Biochemist: A proline following two glycines in a loop marks this site on a gammaproteobacterial inositol monophosphatase. The binder is a nanobody, numbered sequentially rather than by an antibody scheme.

The target: MQPMVNLALRVLREAGEELVHAVERFDFERSSDQDISKFVADSAIRTEKTIIFKLRKHFPEDTFQGRETGTSNNEEQTGNTWLINPLEGQENFRSGLPVYSLVLACQIAGKTEHALIINPVTGQEFTASRGRGAELSGRRMRASSKTKLSQAIVGIKFPGLAQDERNDRIRARIGNLSQQTRMIRALGDDALTLAHLAAGHMDAAWLNNVDSLTLQAGALIAKEAGVLLTDFSGGPDFESEGDVIASNPKLLKSVIKGSL

The starting nanobody: DVQLVESGGGLVQAGGSLRLSCAASGFTFSTYNLYWGRQAPGKGREWVSGIIPEADLEYYASSVKGRFTISRDNAKNTLYLQMNNLKPEDTALYYCATKNYRPSSRRYGRLYWGQGTQVTVSS

Computed backbone of the complex, before any changes:
Amino acid sequence: MQPMVNLALRVLREAGEELVHAVERFDFERSSDQDISKFVADSAIRTEKTIIFKLRKHFPEDTFQGRETGTSNNEEQTGNTWLINPLEGQENFRSGLPVYSLVLACQIAGKTEHALIINPVTGQEFTASRGRGAELSGRRMRASSKTKLSQAIVGIKFPGLAQDERNDRIRARIGNLSQQTRMIRALGDDALTLAHLAAGHMDAAWLNNVDSLTLQAGALIAKEAGVLLTDFSGGPDFESEGDVIASNPKLLKSVIKGSL
Amino acid sequence: DVQLVESGGGLVQAGGSLRLSCAASGFTFSTYNLYWGRQAPGKGREWVSGIIPEADLEYYASSVKGRFTISRDNAKNTLYLQMNNLKPEDTALYYCATKNYRPSSRRYGRLYWGQGTQVTVSS
Repeated sequence: MQPMVNLALRVLREAGEELVHAVERFDFERSSDQDISKFVADSAIRTEKTIIFKLRKHFPEDTFQGRETGTSNNEEQTGNTWLINPLEGQENFRSGLPVYSLVLACQIAGKTEHALIINPVTGQEFTASRGRGAELSGRRMRASSKTKLSQAIVGIKFPGLAQDERNDRIRARIGNLSQQTRMIRALGDDALTLAHLAAGHMDAAWLNNVDSLTLQAGALIAKEAGVLLTDFSGGPDFESEGDVIASNPKLLKSVIKGSL
Repeated sequence: DVQLVESGGGLVQAGGSLRLSCAASGFTFSTYNLYWGRQAPGKGREWVSGIIPEADLEYYASSVKGRFTISRDNAKNTLYLQMNNLKPEDTALYYCATKNYRPSSRRYGRLYWGQGTQVTVSS
């Protein structure tokens, strides 16, 4: 475990405990839907600020890019860059499902060097460092070696409710894929979907519109566990739109074909 | 050092064919992901085709599928793009690219590309 990762894990554990405590104390019964939405947003903002505050104490020269608060005001790029999504799985968090996560990546010289995804409810900690493999709670993890789509568990993400041609095509492709797999999973947390894929708990992922900060962390963790990532056509640019197919190499071709 | 040198471009009439070559050196050619990209005048780069050896996968952009064929010769460290039934909209600077996805490599995650070869398709 890299020293920088150990420090980042302590920061995320503390922020995650506060996040869990906050949702346990929130009075959902006496709150309007609008009040709940504000609580979720405020929780994400507060968690991000806590992470940045604690990390900046140790890395005062570094830049911080948070999903909720944007980029820090560091005029010179003299240190590393931290990418933060303080609360992935916000709809699950909102509804009390224990499937949400804190996401952190550290970029050195423009490349993601360290990545962390923590489920603060289960205590699972998914980490990776470039060239050093992937770990689940301090133990080496790797993607599954399944080769047949009919035996695979595939993580998916349904698109938003808006009816348009893109979302209709995505729904149809998920339907095609579901007819050819052992099981699909819609976890509602893209980071945990990629992390569990890296741990071999699922065999592939077919995800649309993955948040760019989440993808930087999730992609490194998955790659270090032996996962290949492509766009929906098998092309190299899965980052621009966040449209991602991820699986072990032997299964990737089948997932692409099965989603057509 | 990684080197990628494209050749085989030129002027061709619509409906014609060209075969592009990419001579590669400085890396383990048989294990890296290999791609062709293009950039038309005034437009951004787009990926055209690729080979992911570990997945036994060939990728084609929808605009070229059925007309273009990617291939490689591992003994010659050469990547090819056979382009058939060319259209004026295929006019672009074509470049090959490579990226190592193996975590054990010091070159892991780095994208390398060549200078490109011009393809011009007249109507």

Structural biologist: The structures here are computed, so every effect on binding is a prediction rather than a measurement.

Biochemist: What does Y101N do in CDR3?

Structural biologist: It is predicted to leave binding about the same. Tyr101 rests against the target's Lys223 and Leu228, whereas asparagine only grazes Leu228, so the ring seems to contribute little. The starting design stays.

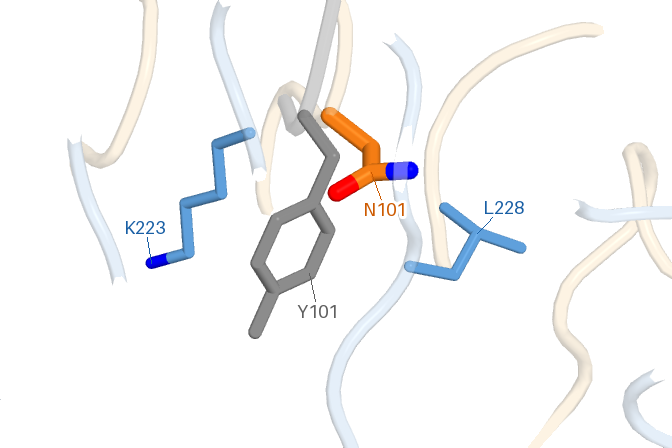
Y101N beside target Lys223 and Leu228, with the old side chain gray, the new one orange and target residues blue. Throughout, dashed lines are the polar contacts of just the one model drawn; the discussion ignores those that don't recur across predictions.

Biochemist: And L34M in CDR1?

Structural biologist: That variant is expected to be a weaker binder. Leu34 makes no lasting target contact, yet with methionine the nanobody cannot be placed reliably. The contacts don't explain why.

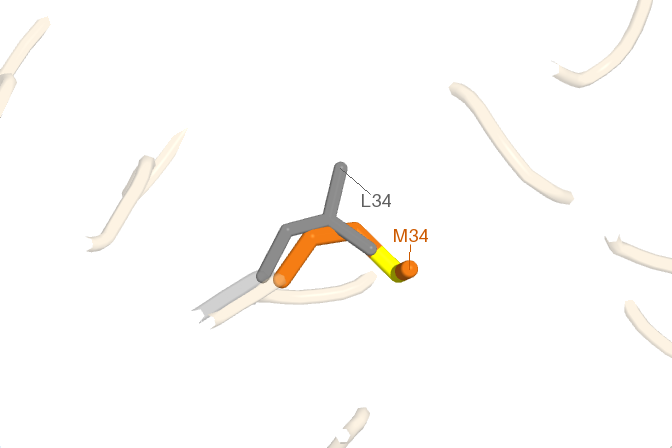
L34M, with no target residue near enough to draw.

Biochemist: What about L57D in CDR2?

Structural biologist: It is predicted to impair binding severely. Leu57 lies against Leu252, Lys253 and Ile256 on a target helix, and with aspartate no dependable binding arrangement emerges. Despite the nearby lysine, a short, charged side chain probably suits this largely nonpolar patch poorly.

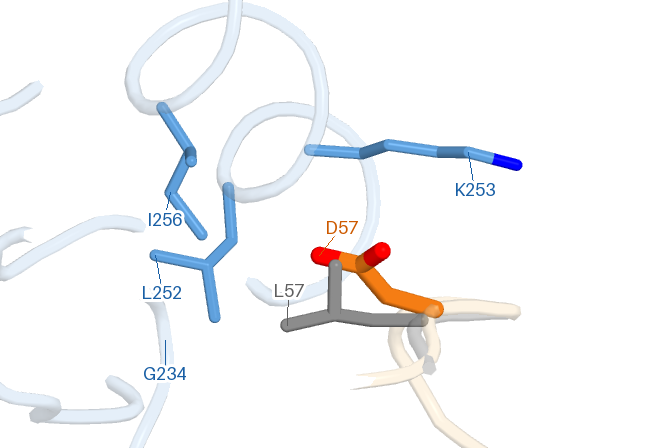
L57D laid onto the earlier design's pose, with target Gly234, Leu252, Lys253 and Ile256.

Biochemist: How does D56R fare, next door?

Structural biologist: The variant is predicted to bind far more weakly. Asp56 forms a salt bridge and a backbone hydrogen bond with the target's Lys253. Arginine leaves the complex uncertain, plausibly because it turns attraction into repulsion.

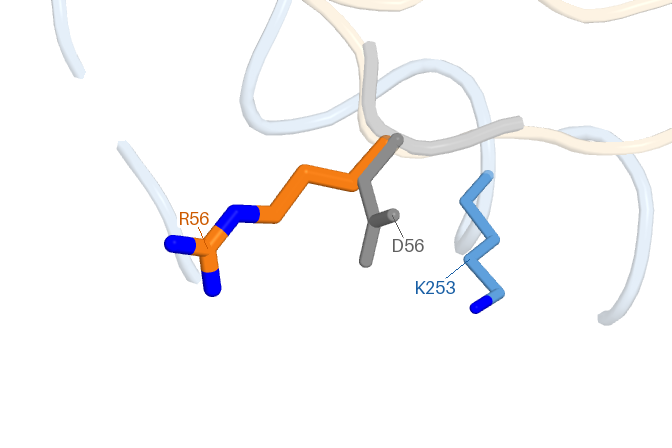
D56R beside target Lys253.

Biochemist: And D56Q?

Structural biologist: This mutation is predicted to be harmful, though less so than arginine. Glutamine can form hydrogen bonds but no salt bridge with target Lys253, and the nanobody's placement is again doubtful. Together, the two variants suggest that the negative charge matters.

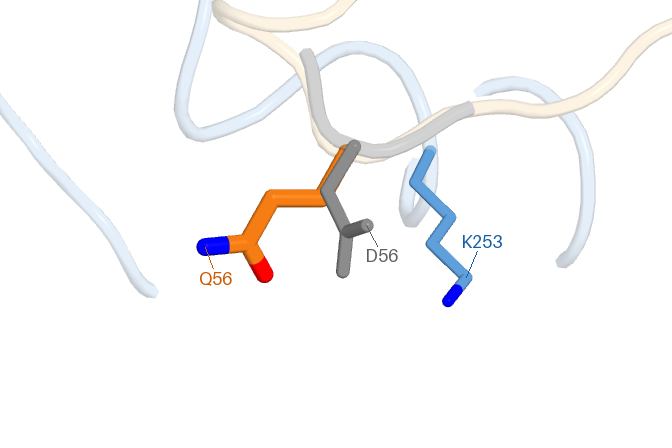
D56Q beside target Lys253.

Biochemist: What happens with Y35W in CDR1?

Structural biologist: A much weaker binder is expected. Tyr35 sits against Pro236, the target's loop proline, as does the nanobody's framework Trp47. With tryptophan at 35 there is no convincing fit; the larger ring may lack room.

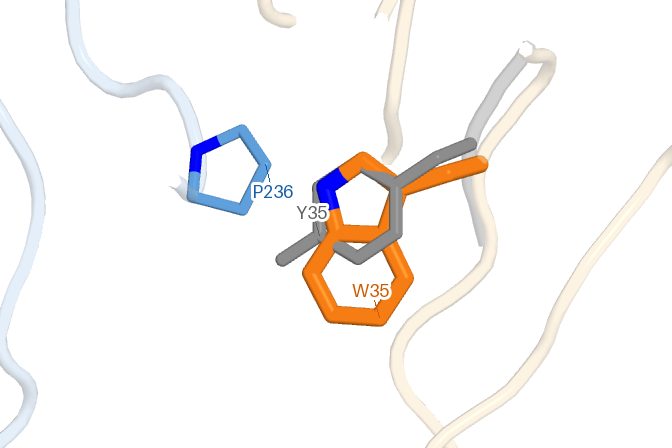
Y35W beside target Pro236.

Biochemist: And R110Q in CDR3?

Structural biologist: It is predicted to be harmless, but no gain. Arg110 is near another positive charge, Lys111 on a target strand, while glutamine touches that lysine and hydrogen-bonds to it. The friendlier pairing brings no overall benefit, so Arg110 stays.

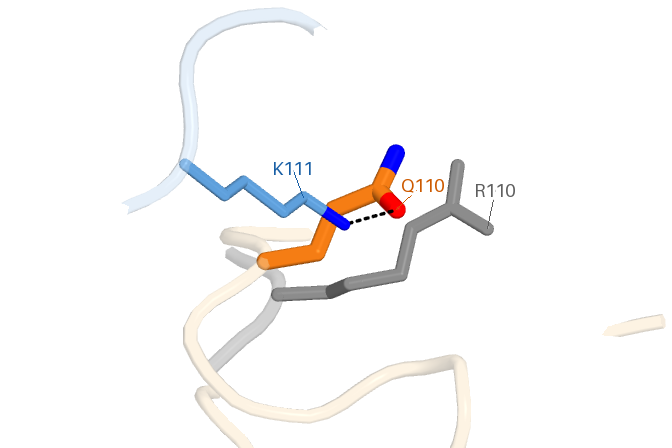
R110Q beside target Lys111.

Biochemist: What does Y59Q do in CDR2?

Structural biologist: It is predicted to be very harmful. Tyr59 lies along the target loop from Ser233 to Pro236, and the glutamine variant has no well-defined position on the target. Glycines leave the backbone exposed, and a flat ring probably covers it better than a flexible amide can.

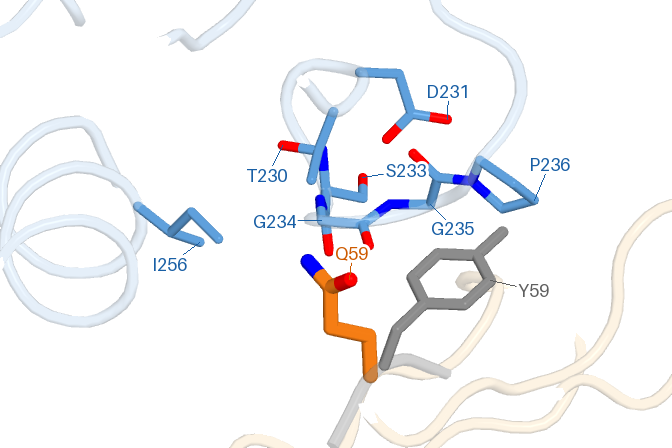
Y59Q laid onto the earlier design's pose, with target residues including Ser233, Gly234, Gly235 and Pro236.

Biochemist: What about L57S?

Structural biologist: The nanobody is predicted to bind much more weakly. Its placement becomes unreliable, and serine is probably too small and polar to replace leucine against the target's Leu252 and Ile256.

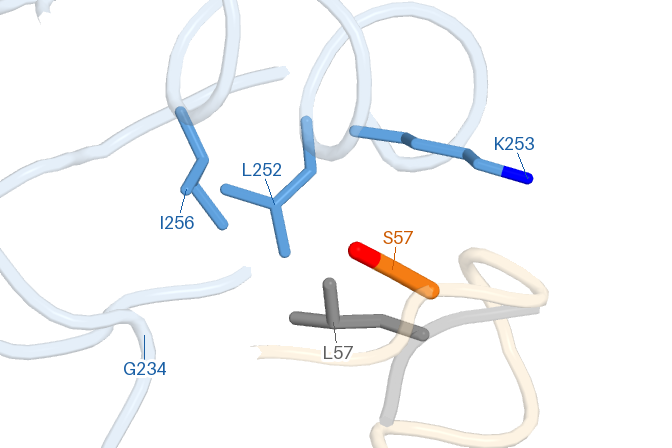
L57S with target Gly234, Leu252, Lys253 and Ile256.

Biochemist: And K99Q in CDR3?

Structural biologist: That is predicted to improve binding. Lys99 sits close to Lys223 on a target helix, while glutamine makes no persistent contact, so the likely benefit is relief of repulsion. Contacts also shift elsewhere: the binder's Pro103 trades target Glu224 for Gly226 and Val227, and its Leu57 trades target Leu252 for Gly234. This becomes the best design so far, and K99Q is carried forward.

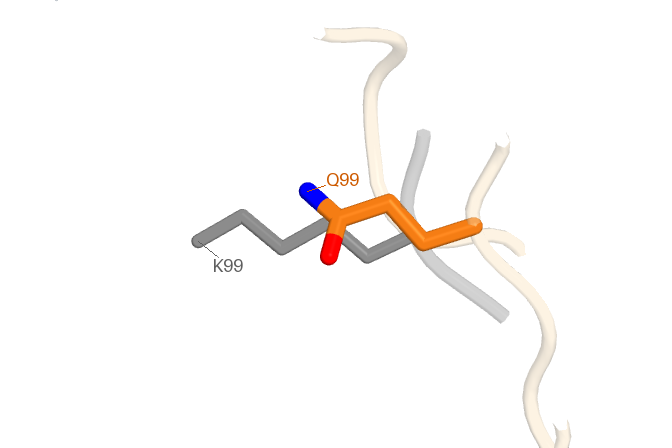
K99Q, with no target residue near enough to draw.

Biochemist: On that background, how does Y35T fare?

Structural biologist: It is expected to be a far weaker binder. No trustworthy complex emerges, and threonine may be too short to reach target Pro236 as tyrosine does. With both larger and smaller replacements disfavored, the position appears to need a close fit.

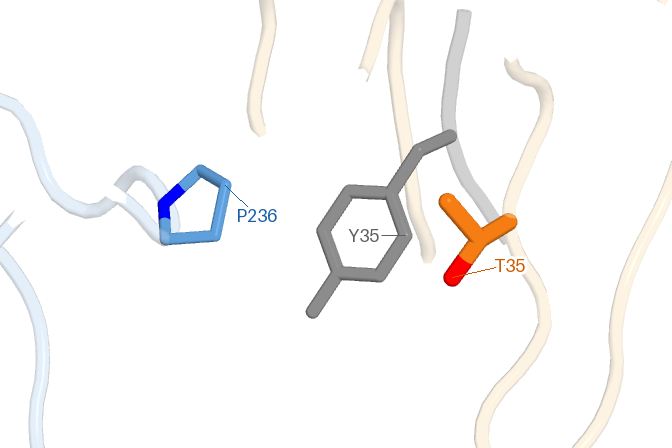
Y35T beside target Pro236.

Biochemist: What about Y101A?

Structural biologist: Predicted binding is essentially unchanged. Alanine gives up the ring's contacts with the target's Lys223 and Leu228, which again suggests that bulk here is dispensable. The mutation is not kept.

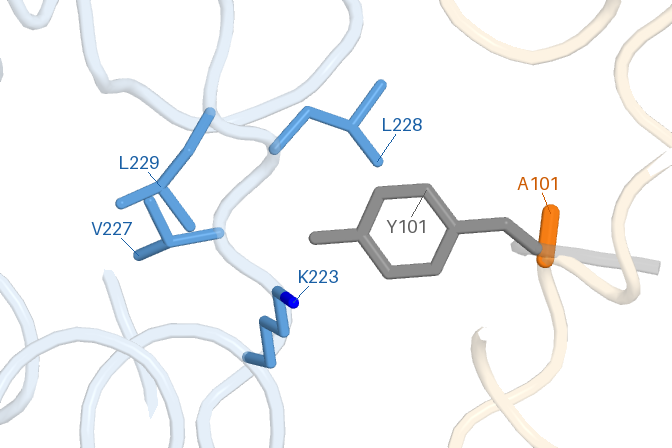
Y101A with target Lys223, Val227, Leu228 and Leu229.

Biochemist: And L57N?

Structural biologist: It is predicted to impair binding greatly. In the best design so far, Leu57 touches target Gly234 and Ile256; with asparagine, the arrangement is unresolved. Asparagine is uncharged and closer to leucine's size than serine is, so lost hydrophobic contact is the likeliest thread through all three replacements.

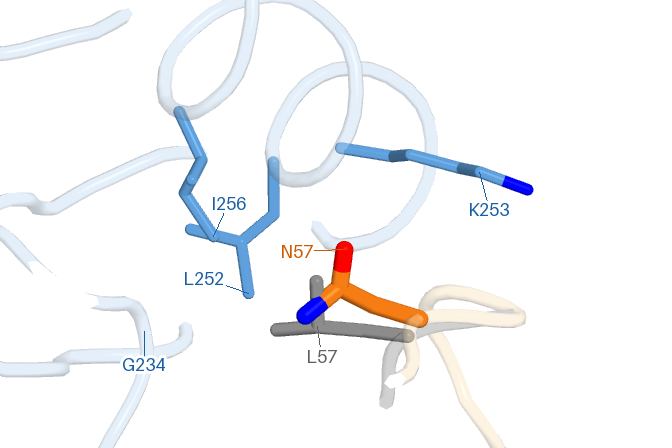
L57N with target Gly234, Leu252, Lys253 and Ile256.

Biochemist: What does Y101D do?

Structural biologist: This variant is predicted to bind more tightly. Aspartate replaces the ring's packing against target Lys223 and Leu228 with a salt bridge to Lys223. Since alanine and the similarly shaped asparagine make little difference, the charge is probably responsible. Y101D joins K99Q in the best design so far.

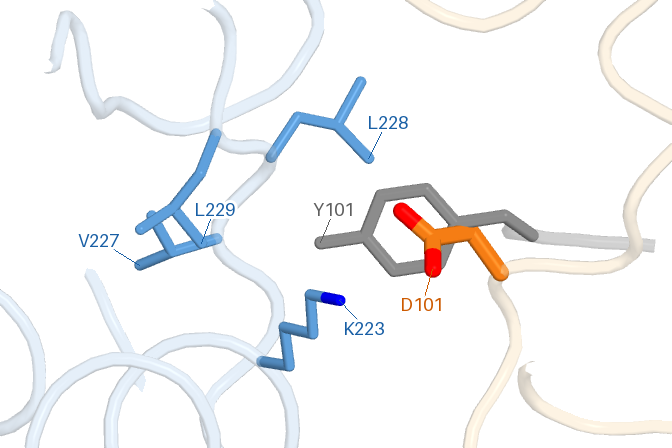
Y101D with target Lys223, Val227, Leu228 and Leu229.

Biochemist: And N33D in CDR1?

Structural biologist: It is predicted to be helpful. Neither asparagine nor aspartate keeps a steady hold on the target, so direct contact doesn't explain it. Elsewhere, the binder's Arg102 now meets target Leu228, and its Tyr108 gains a hydrogen bond to target Glu224 while losing contact with Lys223. The effect may be indirect, or the added negative charge may suit this lysine-rich site. N33D is kept too.

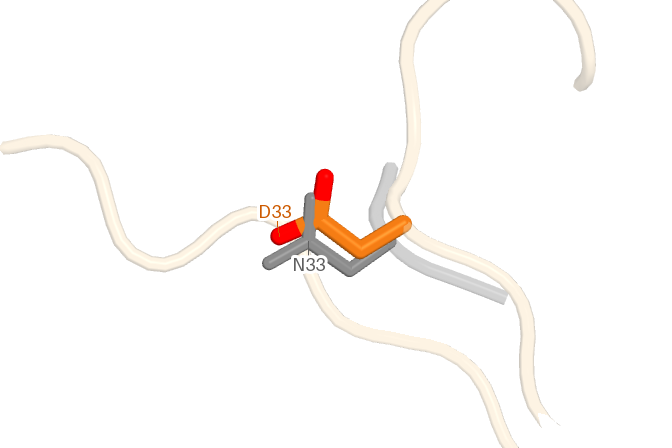
N33D, with no target residue near enough to draw.

Biochemist: What about E54M in CDR2?

Structural biologist: The result is expected to be a much weaker binder. Methionine touches the target's Pro249 just as glutamate does, but the binder's Arg102 and Pro103 lose their contacts with target Leu228 and Lys223, respectively. The local contact offers no explanation, though the lost negative charge may matter. Glu54 stays.

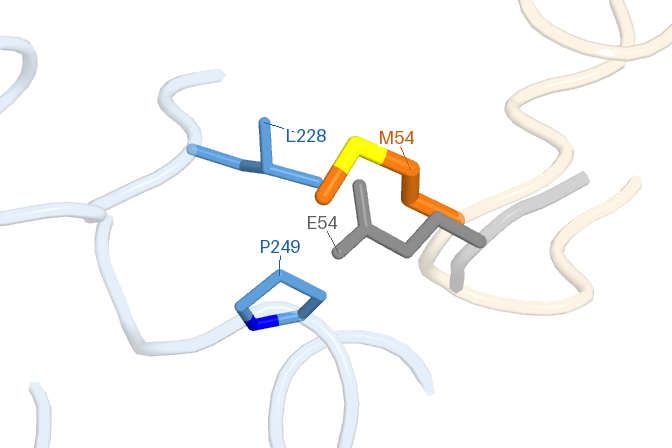
E54M with target Leu228 and Pro249.

Biochemist: Which design comes out best overall?

Structural biologist: K99Q+Y101D+N33D, which is expected to be a far stronger binder than the starting nanobody and has a confidently modelled interface.

Its sequence: DVQLVESGGGLVQAGGSLRLSCAASGFTFSTYDLYWGRQAPGKGREWVSGIIPEADLEYYASSVKGRFTISRDNAKNTLYLQMNNLKPEDTALYYCATQNDRPSSRRYGRLYWGQGTQVTVSS

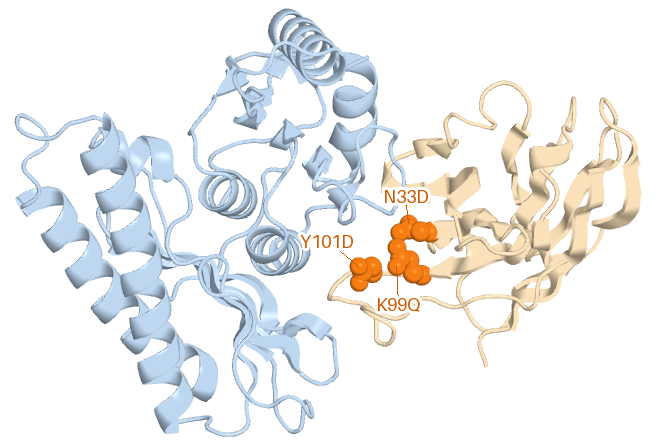
The whole final complex, with the target pale blue, the binder pale orange and the K99Q+Y101D+N33D side chains as orange spheres.

Biochemist: So what does this target want from a binder?

Structural biologist: The predictions favor close packing on the target's proline loop, through the binder's Tyr35 and Tyr59, and a hydrophobic Leu57 against target Ile256. They also favor acidic partners for the target's helical lysines: Asp56 for Lys253 and Asp101 for Lys223. Around those contacts, the binder does better with neutral glutamine than lysine at 99, and with Asp33 and Glu54, although the reasons for those two are less clear.

They argue against small polar or acidic residues at binder position 57, removing or reversing the charge at 56, losing the ring at 59, resizing the side chain at 35, and methionine at 34 or 54.